# Fitting an antibody to a DUF982 protein

A lone histidine sits among the acidic and greasy side chains of a largely helical site on the DUF982 domain-containing protein from Agaricicola taiwanensis. That protein is our target, and the binder is an antibody Fv. Every structure and binding outcome here is predicted rather than measured.

Target: MDTKPFRDVTLQTRQIGRYLVIADTVRALRFLTDEWPGEQTDERQAAELICREVLEGKEPPELARLALVHAAKASGVFIADDPRPRR

Starting design: VH: EVQLLESGGGLVQPGGSLRLSCAASGFTIDDHNMAWVRQAPGKGLEWVSLLIKGFNKQYYADSVKGRFTISRDNSKNTLFLQMNRLRVEDTAVYFCVRRKFSSKDGSALWGRGTLVTVSS VL: DIQMTQSPSTLSASVGDRVTMTCRASQTIGNNVAWYQQKPGKAPKLLIYQASNLQSGIPSRFSGSGSGTEFTLTISSLQPDDVATYYCQQSRRLYTFGLGTKVEIK

Computed backbone of the complex, before any changes:
């Protein structure tokens, strides 16, 4: 299955030191539909639709990434720099 | 001071076209998600179209897809709804709506509406 | 499209009565329901979001409940100012409004 990967999006959760890393469209779609933090926004609606269009091959994966970032900002979810430079 | 004012409604025959305008004042229209919602006389509300800021995506209700186009002109701070191949069922008051930025921003801003009547 | 079926279409009650109205979704939508109040000649006003959260500035006599496919708006003690039409709206997949419940005072 082609998960339609994209450059990582790292979300800083409400728990200090906890991060959620999303790096493909399948994982983004699951987050948007099943794990969304309770606030309904137009950006989440659009991001879900865009992710489905990407998985259908109708849009590039970078659009799913952009839409996820916009949805996260609209819901007050902080986008962090990627902490992954080393383990 | 912050308001939306719709215009361009009127009487049109089936198959005709109209272009609705929504002039924004007190804020920059490009900074917000914008929508059109309609209400047939004596009937309920129906979502028509959504314009999402930031990535050029427009969404439409199935009843109008392919016939209506939402757009904006930032130089005029104005939202548009181009309505083609109009049907009697499109008869309604059309509201311009500024969508809230997040669920915590309170209520959306609505215009006063403009009446579109599609009749032979 | 997700359809929203509201009932009753008209509700008549006395000042002080507890009134309830319902909305059913054609498929499961979680808590993605809002309730709006609309008076003639006015734009709709948001009352409840995410099925049960009271919007800021709305009197506490309004409450919402439900999840999945079944949702209820309740006014615990009907006031004259509450005469209006009430709409549910799903937001799980774009947006769909119910046809409304018109609330009247006997």

Binder residues are marked VH or VL, and unmarked residues are the target's. Numbering is sequential along each chain. Each mutant is built from, and compared with, the best design so far: the incumbent.

## Across both chains

What does VH F55->Y/VH R99->S/VL G30->R/VL R93->G do? VH F55 rests on I50, L66, A67 and H70, and VH R99 forms a salt bridge with D42. VL G30 has no stable contact, while VL R93 grazes Q45.

Result: computed binding goes up, making this mutant the incumbent. VH Y55 covers the greasy patch and hydrogen-bonds to H70, while VH S99 hydrogen-bonds to D42. VL R30 reaches D34 and the W36 backbone, and the VL G93 backbone bonds to Q45. The wider polar network may help, but no single edit can take credit.

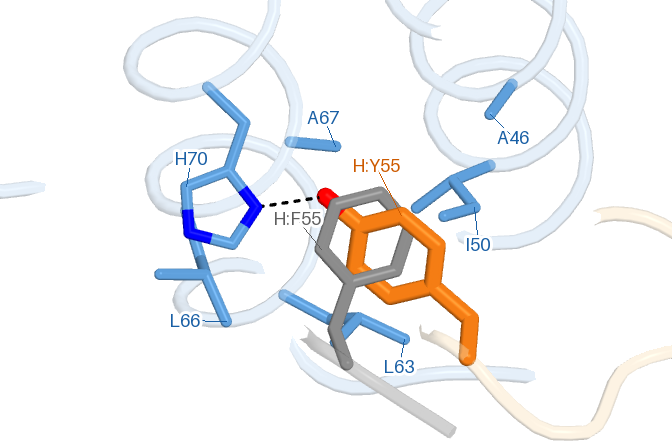
VH F55->Y beside I50, L66, A67 and H70, with the old side chain gray, the new one orange and target residues blue. Only one of the repeated predictions is pictured each time, with dashes for its possible hydrogen bonds; the text goes by what most predictions agree on, which may be fewer bonds.

## The third VL loop

How does VL R92->Y fare? The arginine lies against T33 and E48, its backbone hydrogen-bonded to R44.

Result: computed binding goes down sharply. The tyrosine contacts R52 instead, and VH K57 loses its salt bridge to E53. Tyrosine seems to fit poorly here, unsettling both chains.

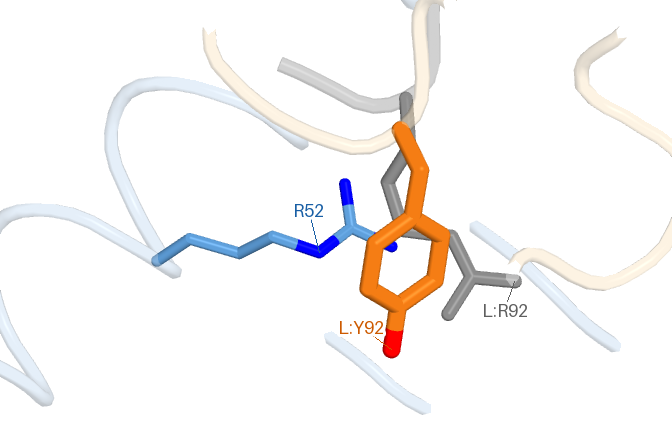
VL R92->Y near R52, with the old binder overlaid on the new pose.

What about VL Y95->R, where the tyrosine only brushes Q45?

Result: computed binding goes down. The arginine hydrogen-bonds to Q45, but VH N33 loses its own bond there, suggesting competition for one partner.

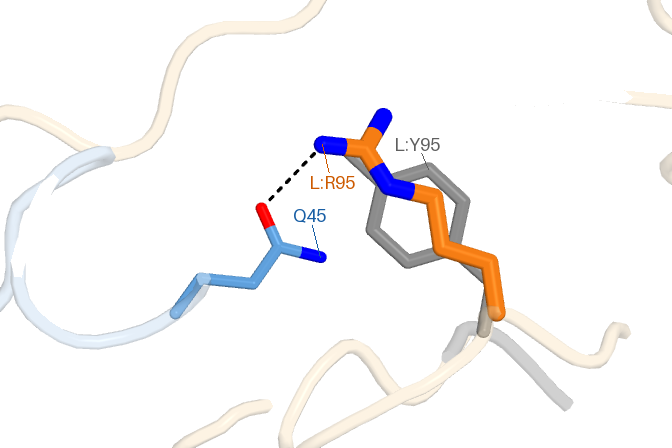
VL Y95->R next to Q45.

Does VL L94->I matter? The leucine leans on L49.

Result: computed binding drops, so leucine stays. Isoleucine also touches L49, and the contacts leave the loss unexplained.

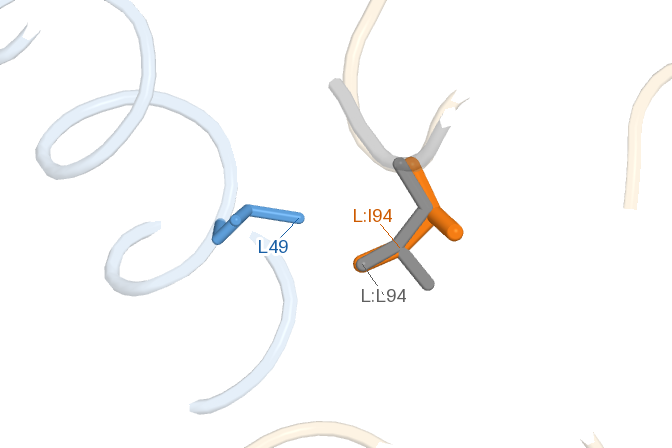
VL L94->I beside L49.

## Around the Q40 loop

What happens with VH F101->E, replacing a ring that covers Q40, T41 and D42?

Result: computed binding holds steady, and the incumbent stays. Glutamate gives up that packing and puts negative charge near D42, so this position appears tolerant.

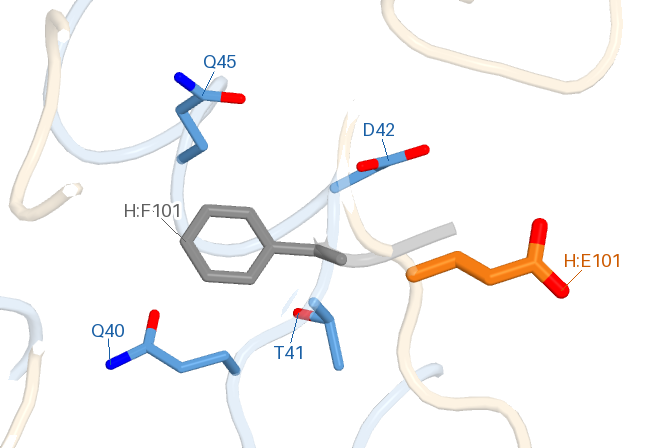
VH F101->E with Q40, T41, D42 and Q45.

And VH G54->D/VH F101->Y? The glycine has no regular partner, and the phenylalanine again starts against Q40, T41 and D42.

Result: computed binding goes up, and both edits carry forward. VH Y101 retains Q40 and T41, while VH D54 sits near the similarly charged E43. Neither contact readily explains the gain.

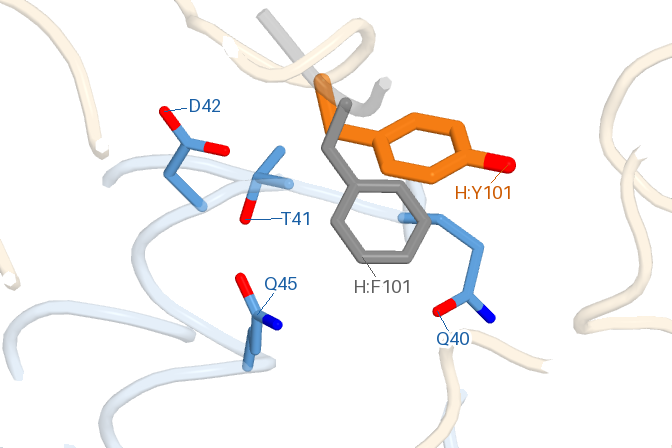
VH F101->Y with Q40, T41, D42 and Q45.

What comes of VL S91->A, at a serine that skims R44?

Result: computed binding is about level, and the edit is left behind. Alanine makes no lasting contact, so the serine hydroxyl probably contributes little.

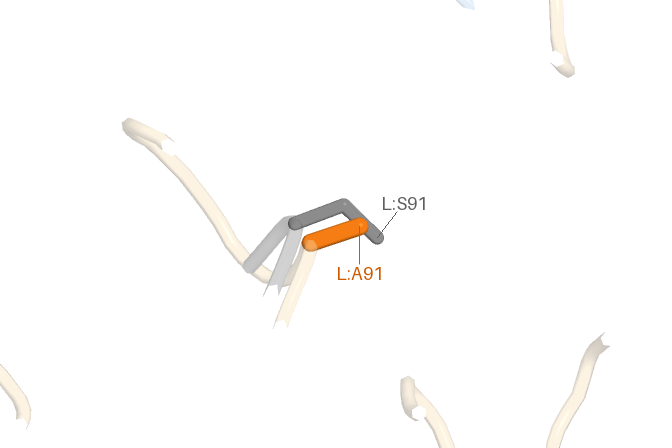
VL S91->A, with no target residue close enough to draw.

## The helical face and its edges

How does VH I52->L/VH Y55->F compare? VH I52 touches A46. VH Y55 nestles against A46, I50, L63, L66 and A67 and hydrogen-bonds to H70.

Result: computed binding barely moves, and the incumbent remains. Leucine still meets A46, phenylalanine covers much the same patch, and VH D54 picks up a hydrogen bond to H70. The ring may matter more than its hydroxyl.

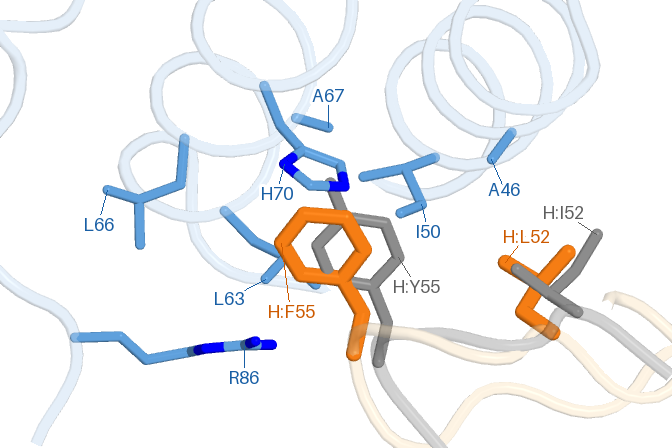
VH I52->L/VH Y55->F among A46, I50, L63, L66, A67 and H70.

What follows from VH H32->I/VH Y101->F/VH S103->I/VL R92->F? VH H32 grazes D42, VH Y101 covers Q40 and T41, and VH S103 lacks a stable partner. VL R92 touches T33, bonds to R44 through its backbone and pairs with E48, near the positive R52.

Result: computed binding falls steeply. VH I32 and VH F101 hold no contacts, VH I103 meets Q40, and VL F92 lies against T33, R44 and E48. Blame cannot be assigned from this mutant alone.

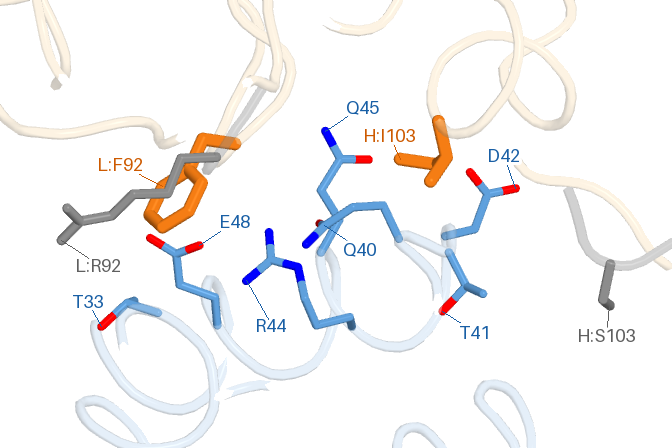
VL R92->F/VH S103->I with T33, Q40, R44 and E48.

Where does VH Y55->L/VH Y59->P lead? VH Y55 spans the greasy patch and bonds to H70, while VH Y59 rests on L49 and hydrogen-bonds to E53.

Result: computed binding goes far down. The binder shifts, with leucine reaching only I50 and A67 and proline touching A46 and L49. Lost ring surface, lost hydrogen bonds and proline's restricted backbone could all contribute.

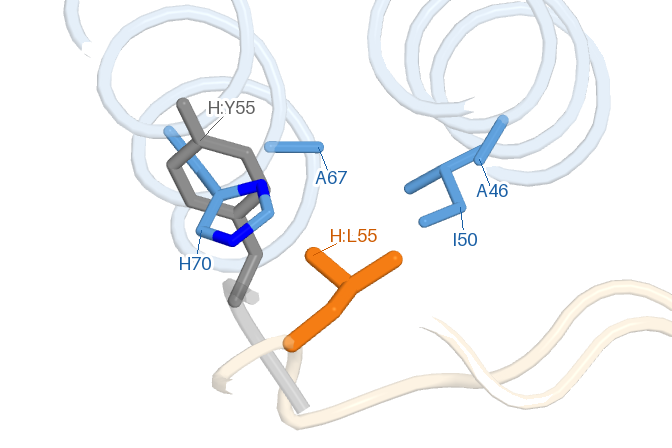
VH Y55->L near A46, I50, A67 and H70, with the old binder overlaid on the new pose.

What of VH H32->Y/VH L50->T/VH Y55->K/VL N31->H? VH H32 brushes D42, VH L50 skims Q45 and L49, VH Y55 occupies the greasy patch, and VL N31 has no steady partner.

Result: computed binding goes down heavily. The binder cannot be placed reliably, so its contacts are unknown. A charged lysine facing hydrophobic residues is one plausible cause.

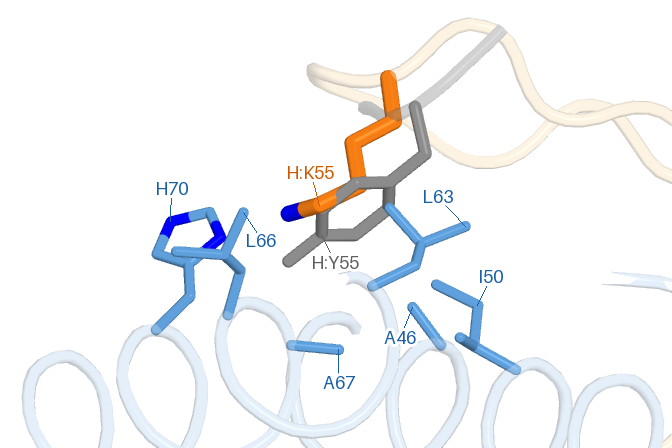
VH Y55->K with A46, I50, L63, L66, A67 and H70.

How does VH Y59->Q/VL R92->Y turn out? The VH tyrosine contacts L49 and E53, and the VL arginine contacts T33, R44 and E48.

Result: computed binding plunges, and no trustworthy arrangement emerges. VL R92->Y is damaging alone in an earlier incumbent, so it may account for much of this loss.

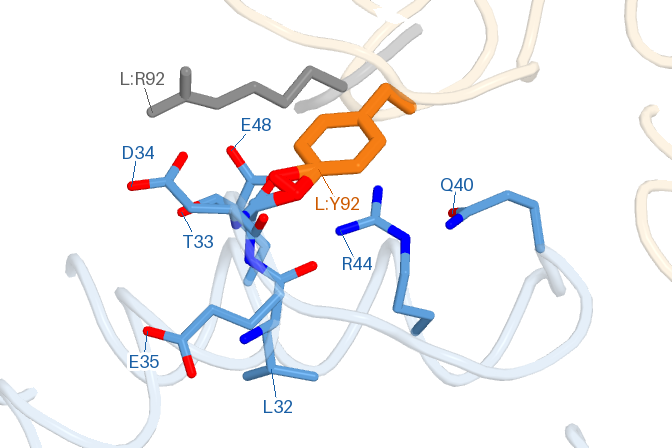
VL R92->Y with T33, D34, R44 and E48.

What does VH K57->H/VL R92->K change? VH K57 forms salt bridges with E53 and E59, as VL R92 does with E48.

Result: computed binding goes down. Histidine meets the same glutamates through hydrogen bonds, while the new lysine pairs with D34 and lets go of R44 and E48. Mostly neutral histidine may suit the acidic pair less well, though the edits are not tested separately.

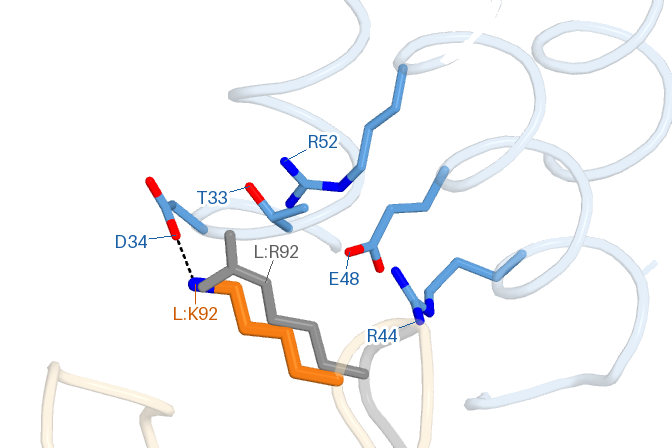
VL R92->K among T33, D34, R44, E48 and R52.

## The surface around R44

What does VL R92->F do alone to a position touching T33, R44 and E48?

Result: computed binding is essentially unchanged, and arginine stays. Phenylalanine keeps only T33, so the E48 salt bridge looks dispensable. Tyrosine's trouble may therefore lie in its hydroxyl, and the earlier loss involving VL F92 probably reflects the accompanying edits or their combination.

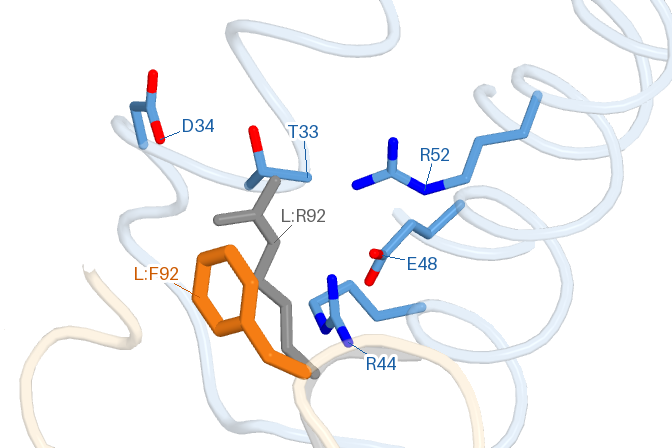
VL R92->F among T33, D34, R44, E48 and R52.

How about VL N32->W, where asparagine just reaches Q40?

Result: computed binding goes up, and this mutant becomes the incumbent. Tryptophan settles against W36, Q40 and R44. VL Q50 meets E39, and the backbones of VL S91 and VL R92 bond to Q40, although VH S99 loses its bond to D42. The broad ring likely fills space that asparagine leaves open.

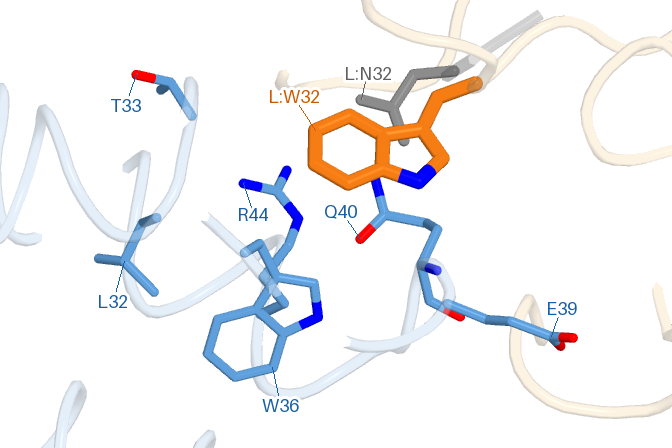
VL N32->W beside W36, E39, Q40 and R44.

## The whole interface

This incumbent is the overall best, with computed binding far above the start and a confidently predicted interface. It carries VH G54->D/VH F55->Y/VH R99->S/VH F101->Y and VL G30->R/VL N32->W/VL R93->G.

Final design: VH: EVQLLESGGGLVQPGGSLRLSCAASGFTIDDHNMAWVRQAPGKGLEWVSLLIKDYNKQYYADSVKGRFTISRDNSKNTLFLQMNRLRVEDTAVYFCVRSKYSSKDGSALWGRGTLVTVSS VL: DIQMTQSPSTLSASVGDRVTMTCRASQTIRNWVAWYQQKPGKAPKLLIYQASNLQSGIPSRFSGSGSGTEFTLTISSLQPDDVATYYCQQSRGLYTFGLGTKVEIK

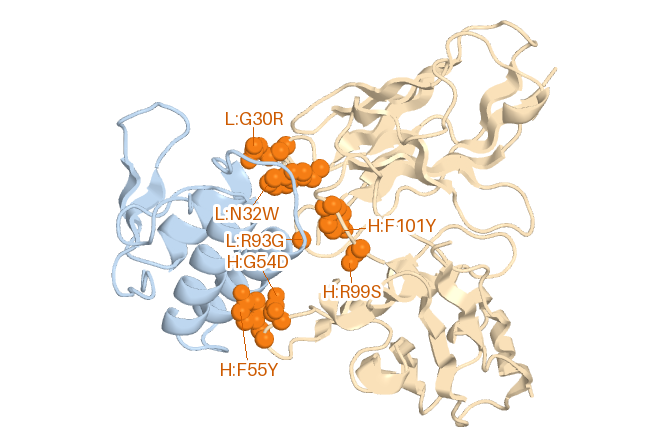
The final complex, with the target pale blue, the binder pale orange and side chains that differ from the start as orange spheres.

On the helical face, the predictions favor an aromatic ring at VH 55 over the greasy patch by H70, lysine at VH 57 against E53 and E59, and tyrosine at VH 59 across L49 and E53. Those preferences are inferred from combined edits, as is the value of VH D54, VH S99, VH Y101, VL R30 and VL G93. Single edits support tryptophan at VL 32 against W36, leucine at VL 94 on L49 and tyrosine at VL 95 beside Q45.

VH 101 and VL 91 tolerate some change, and VL 92 accepts arginine or phenylalanine. The predictions argue against tyrosine at VL 92, isoleucine at VL 94, arginine at VL 95 and, less directly, removing the rings at VH 55 and VH 59.